Substitutions in a minibinder against an Sm domain-containing protein

The target is an Sm domain-containing protein from Pleistophoridae.

Target sequence: MFDLYKSFIRRRIKVKLNDNSSIEGDLISIDGYLNLALQHVLFYEEGIAEPFVFISCLVKGSNVDYIALR

Starting binder: DSDAASFEDLVRFIDDAPDALAADRNRPRRASFSYDDDERRIRVVITIEPTDDGRIEYEIQIIDDDGPVFRVRMRSRREAERVLARLREELER

Computed backbone of the complex, before any changes:
């Protein structure tokens, strides 16, 4: 599983969080606990159309529901 | 580095960032606030630092009992204040 996720590095991904928020960004690094580092980030709160725009973001893997390629 | 007593103190810290960095250039400045209620215990840490092009970069880190859970960087005061407002709203829900 971890080796599959390493193939997402430098790819644009969508991350769904356990609270139904979501993050879109370029994956810079990922570890075996699904801790993620992203750049060029759009962060969407549930039910809100306007995202936050961040330069970069670190997300603890315990908050991650699933990860998908964009 | 300072301990804030409220979200309003963190907003003030962000608002005062240009003056604070002017007084002590090339040194990142940091403030933190701990929130603890029946449901959760978190620490919010804001770091400001000057960039090479004369702007200010804001970093907000959210730490719970299991360690750092969220860290974001931006160069917009508006976005930094929106993160704080959203976090406050979430904790008061």
């Amino acid at each position: 599983m971890f080796d599959l996720y390493k193939s997402f590095i430098r790819r644009r991904i969508k991350v769904k969080l356990n609270d139904n928020s979501s993050i879109e960004g370029d994956l810079i690094s990922i570890d075996g606990y699904l801790n993620l580092a992203l750049q060029h980030v759009l962060f969407y709160e549930e039910g809100i159309a306007e995202p936050f725009v961040f330069i970069s973001c670190l997300v603890k893997g315990s908050n991650v529901d699933y990860i998908a390629l964009r | 580095d300072s301990d804030a007593a409220s979200f309003e103190d963190l907003v003030r810290f962000i608002d005062d960032a240009p003056d604070a960095l002017a007084a002590d250039r090339n040194r990142p400045r940091r403030a933190s606030f701990s929130y603890d209620d029946d449901e959760r215990r978190i620490r919010v840490v804001i770091t400001i630092e000057p960039t090479d092009d004369g702007r200010i970069e804001y970093e907000i880190q959210i730490i719970d009992d299991d360690g750092p859970v969220f860290r974001v960087r931006m160069r917009s005061r508006r976005e930094a204040e929106r993160v704080l407002a959203r976090l406050r709203e979430e904790l008061e829900r």

Every structure and binding outcome here comes from computation, not experiment.

1. We begin with R to A at position 71 and V to F at position 83. On the binder's fourth strand, R71 pairs with target L58; on its second helix, V83 touches target F52 and F54. In this mutant, predicted recognition of the target improves, and it becomes the working design. A71 keeps the backbone pairing, which needs no long side chain, and F83 meets the same two rings, perhaps filling the space better. Either substitution could be responsible.

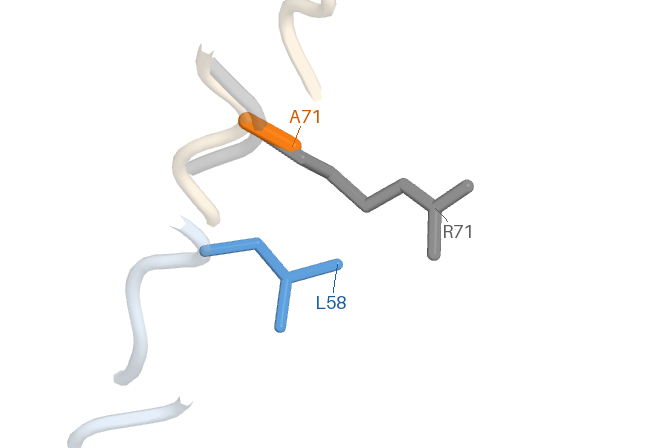
R to A at position 71 beside target L58, with old side chains gray, new ones orange and target residues blue. Only one of the repeated predictions is pictured each time, with dashes for its possible hydrogen bonds; the description keeps to bonds found in a majority of the models.

2. Next come F to L at position 70 and R to I at position 75. Strand residue F70 rests against target I23, F43, C57 and V59, and loop residue R75 against target I55. With this pair, predicted binding gets worse. I75 keeps its contact, but L70 only grazes the target, suggesting that leucine cannot fill this hydrophobic patch.

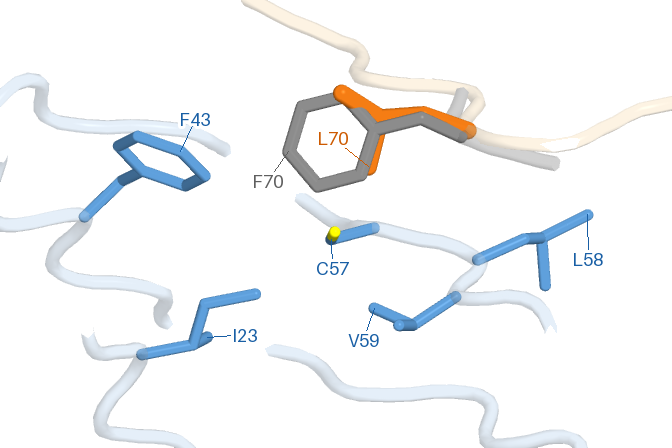
F to L at position 70, with target I23, F43, C57 and V59.

3. We try R to Y at position 73 and R to N at position 82. R73 pairs with the backbone of target I55 and S56, while helix residue R82 touches target F52 and hydrogen-bonds to the P51 backbone. Once both are introduced, the binder is predicted to become far weaker. Y73 keeps the pairing and adds packing, but N82 scarcely reaches F52, and two salt bridges to target K60 disappear. Those losses may outweigh the gain.

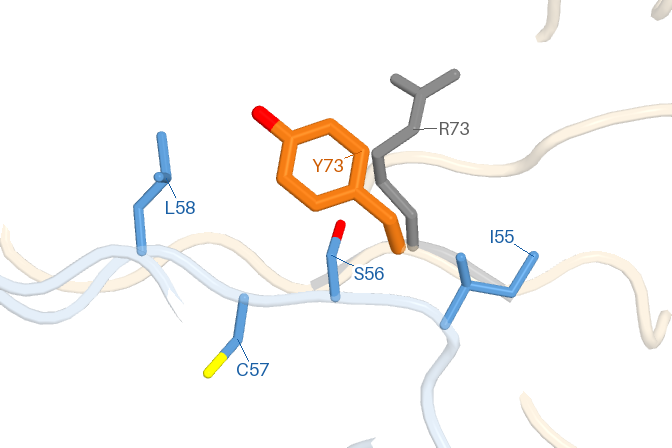
R to Y at position 73, with target I55 through L58.

4. This mutant combines M to H at position 74 with E to M at position 79. M74 lies against target F54, and E79, on the helix, brushes target F52 and V53. Computed recognition is far poorer than in the working design. The binder cannot be placed reliably, so contacts offer no explanation.

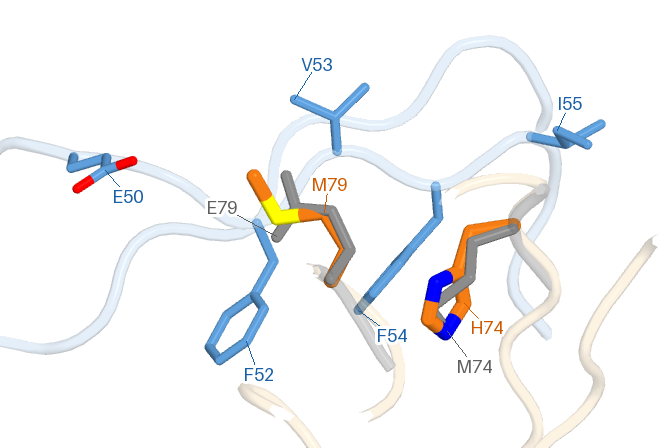
M to H at position 74 and E to M at position 79, with target F52, V53 and F54.

5. Along the helix we make R to F at position 86 and E to R at position 89. R86 touches target F52 and forms a salt bridge with E45; E89 has no lasting contact. Here, predicted binding gets better, and both substitutions carry forward. F86 adds target F43 to its neighbors, while R89 takes over the salt bridge. The pair plausibly extends the aromatic cluster without giving up the charge pairing.

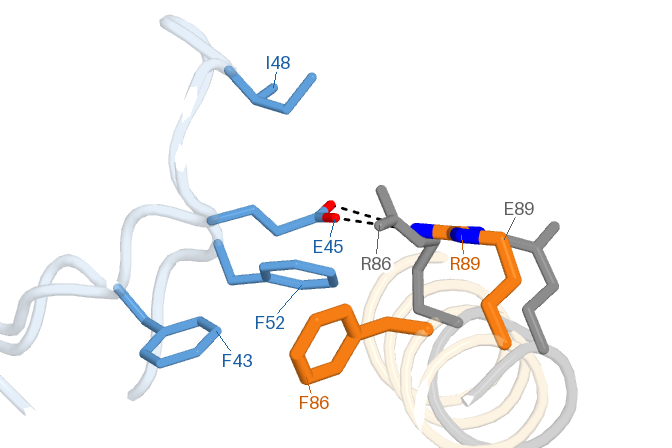
R to F at position 86 and E to R at position 89, with target F43, E45 and F52.

6. Now take M to V at position 74 and R to K at position 82. M74 touches target F54; R82 touches target F52 and hydrogen-bonds to the backbone of E50 and P51. With these in place, the modelled binder becomes weaker. Both rings stay in contact, but lysine lacks arginine's hydrogen bonds, and binder F70 loses target F43 and C57. Either loss could matter.

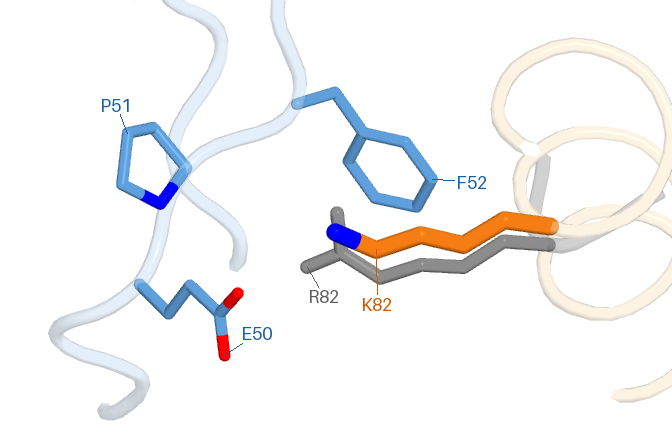
R to K at position 82, with target E50, P51 and F52.

7. We turn to V to A at position 72 and E to D at position 79. V72 contacts target F54 and C57, while E79 now touches target F52 and hydrogen-bonds to the V53 backbone. Predicted recognition improves, giving a new working design. A72 touches only F54, D79 keeps both interactions, and binder F70 gains target F54. The smaller alanine may let those rings meet, though it is not tested alone.

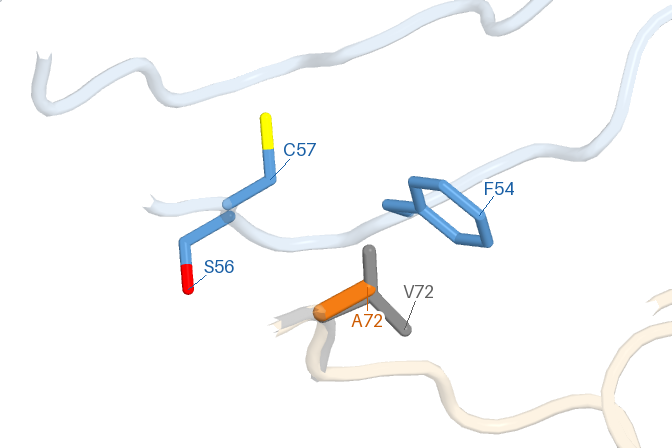
V to A at position 72, with target F54, S56 and C57.

8. Consider F to Y at position 86 and E to V at position 90. F86 lies against target F43 and E45, and E90 sits near the like-charged target D19. For this pair, computed binding gets worse. V90 has no stable contact, and Y86 gains target F52 as binder D79 loses it. Removing a repulsion should help, so the hydroxyl may be unwelcome, but the contacts do not settle this.

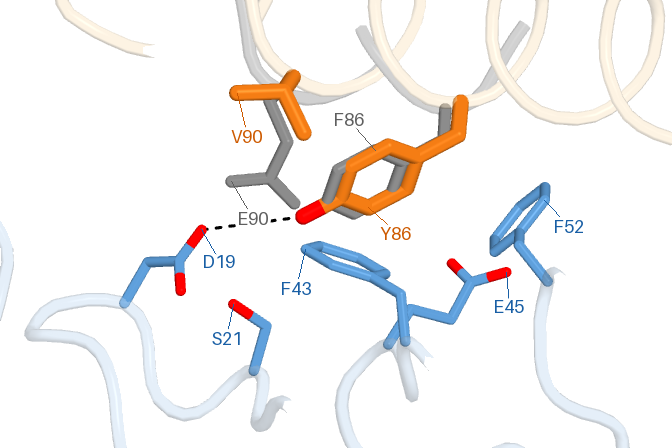
F to Y at position 86 and E to V at position 90, with target D19, F43, E45 and F52.

9. Next are D to T at position 37, on the first strand, and G to E at position 67, in a loop. Neither original residue steadily touches the target. Once they are introduced, the binder is predicted to be neither tighter nor weaker, and the working design stands. E67 forms a salt bridge with target K60, perhaps too exposed to water to add much.

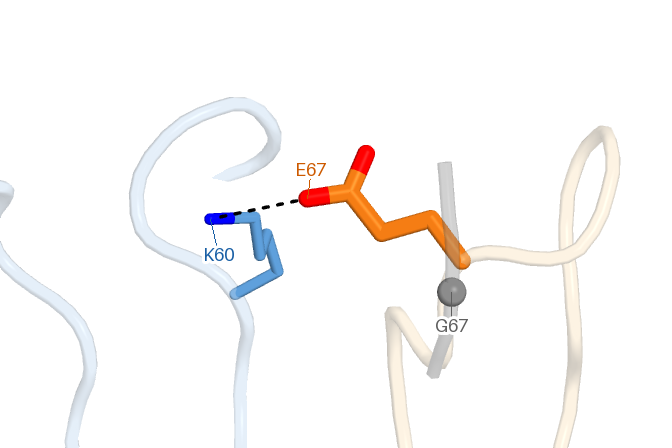
G to E at position 67, with target K60.

10. Here G to E at position 67 accompanies I to V at position 42, on the second strand. Like G67, I42 has no regular target partner. Predicted recognition about equals that of the working design, which we keep. The bridge to target K60 forms again, so in two pairings it brings no evident benefit.

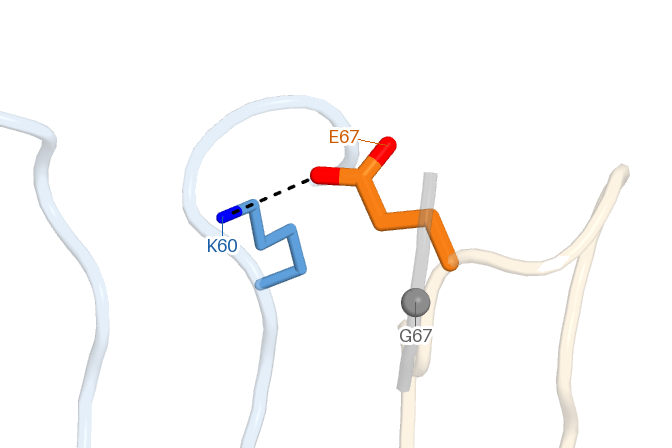
Target K60 beside G to E at position 67.

11. We try F to Y at position 70 and R to H at position 82. F70 sits among target F43, F54, C57 and V59, and R82 touches target F52. In this case, modelled binding gets much worse. H82 retains F52, but Y70 loses its patch and merely skims target L17, L58 and N63. A hydroxyl probably fits poorly among those nonpolar side chains.

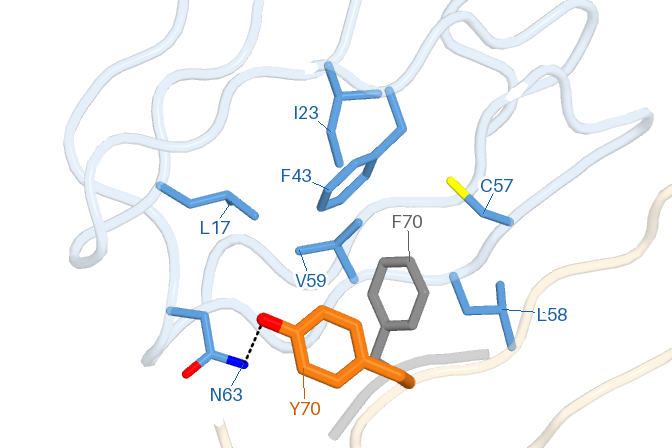
F to Y at position 70, with target L17, F43, C57, V59 and N63.

12. This mutant has D to N at position 66 and F to M at position 86. Loop residue D66 grazes target K60; F86 contacts target F43 and E45. The binder is expected to be about as tight as before, and neither substitution is kept. N66 makes a backbone hydrogen bond with K60, and M86 covers target F43, E45 and F52. A flexible hydrophobic chain can apparently stand in for the ring.

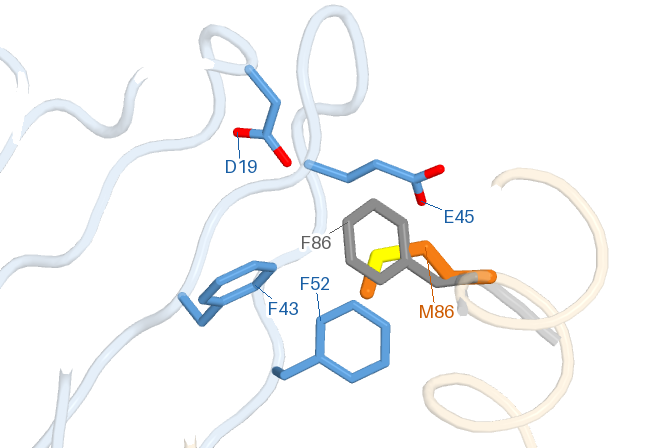
F to M at position 86, with target F43, E45 and F52.

13. Now F to L at position 70 comes with R to K at position 75. F70 occupies its hydrophobic patch, and R75 touches target I55. Predicted recognition is far poorer than in the working design. K75 holds I55, but L70 makes only glancing contacts, and binder V69 and R73 lose some of theirs. Leucine again seems a poor anchor for the strand.

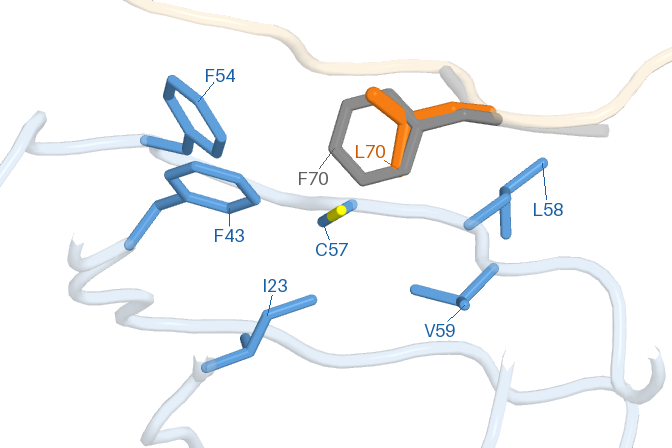
F to L at position 70, with target F43, F54, C57 and V59.

14. Take F to V at position 70 and F to H at position 83. Both rings touch target F43 and F54, and F83 also meets F52. With these substitutions, computed binding gets much worse. V70 has no stable contact, H83 loses F43, and binder V69 loses its backbone pairing with target K60. Shrinking one anchor and making the other polar likely loosens the interface.

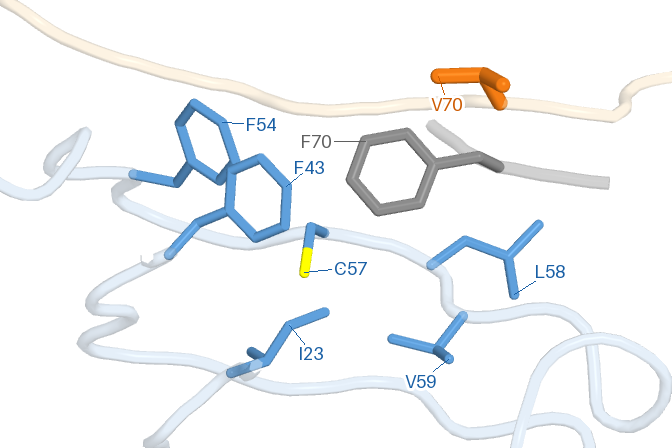
F to V at position 70, with target F43, F54, C57 and V59.

15. We make V to Y at position 69 and R to V at position 82. V69 pairs with target K60, and R82 leans on target F52. Once both are in, the predicted binder becomes far weaker. Y69 adds a hydrogen bond to target N63 and V82 retains F52, but binder R73 loses contacts and binder R78 loses its salt bridge to target E50. Valine, which suits helices poorly, may disturb this region.

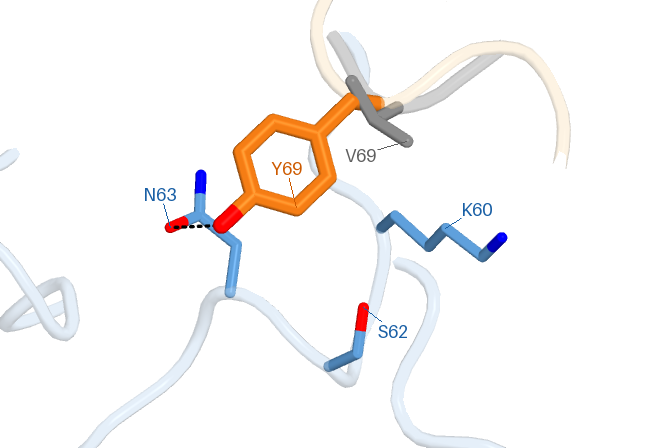
V to Y at position 69, with target K60, S62 and N63.

16. Next come D to S at position 79 and F to I at position 83. D79 engages target F52 and the V53 backbone; F83 meets target F43, F52 and F54. In this mutant, modelled recognition is far poorer. S79 hardly reaches its partners, and although I83 touches all three rings, binder F70 loses most of its packing. The helix residues may help hold F70 in place.

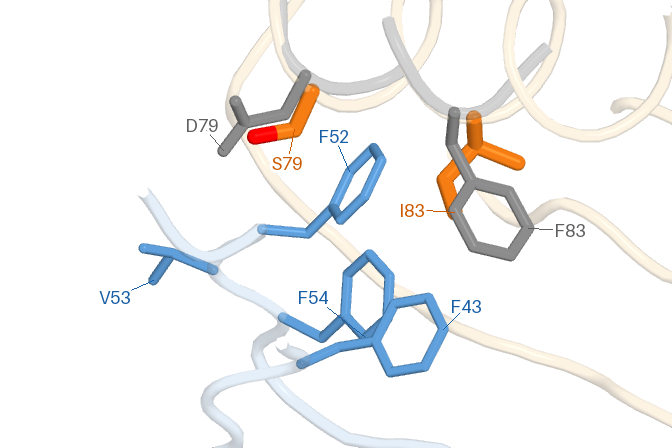
F to I at position 83 and D to S at position 79, with target F43, F52, V53 and F54.

17. Consider M to Q at position 74 and F to Y at position 83. M74 touches target F54, and F83 the same three target rings. For this pair, predicted binding gets worse. Both replacements keep those neighbors, while contacts elsewhere are gained and lost. Each brings a polar group to a nonpolar surface, which may be the cost.

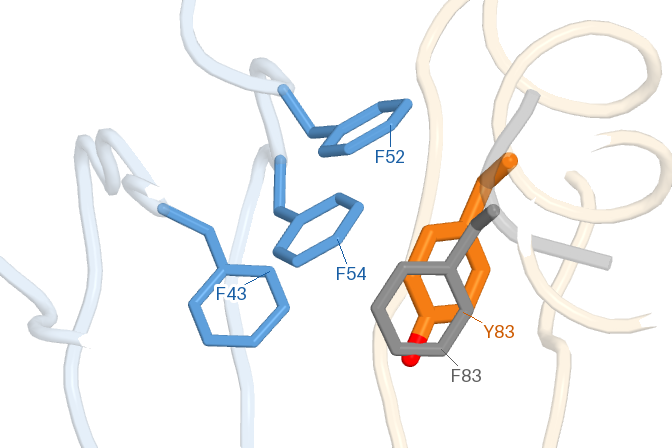
F to Y at position 83, with target F43, F52 and F54.

The best design overall is mutant 7, predicted to bind far better than the start, with a confidently modelled interface. It carries A71, A72, D79, F83, F86 and R89.

Final binder: DSDAASFEDLVRFIDDAPDALAADRNRPRRASFSYDDDERRIRVVITIEPTDDGRIEYEIQIIDDDGPVFAARMRSRRDAERFLAFLRRELER

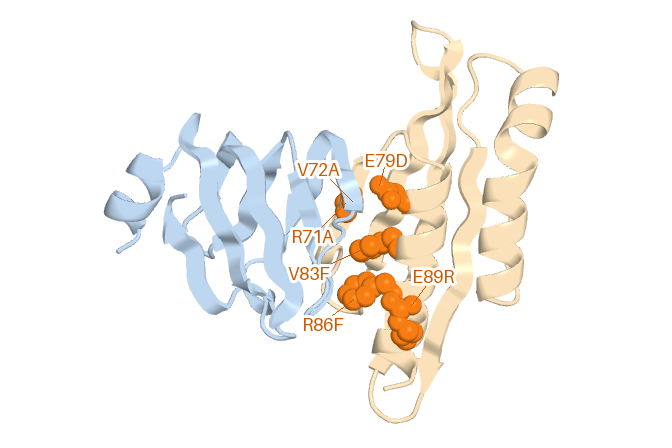
The final complex, with the target pale blue, the binder pale orange and side chains that differ from the start as orange spheres.

The predictions favor a binder strand whose positions 69, 71 and 73 pair with the target backbone between I55 and K60, with alanine sufficient at 71 and 72. Against target F43, F52 and F54, they favor a hydrophobic cluster: phenylalanine at binder positions 70 and 83, methionine at 74, and phenylalanine or methionine at 86. Around it, they favor aspartate at 79, arginine at 82, and arginine at 89 facing target E45.

Because substitutions come in pairs, individual roles remain inferences. Still, every mutant replacing binder F70, M74, R82 or F83 is predicted to bind less well, and an extra salt bridge to target K60 shows no gain. Above all, the predictions argue against shrinking the rings at 70 and 83 or bringing polar groups into the cluster.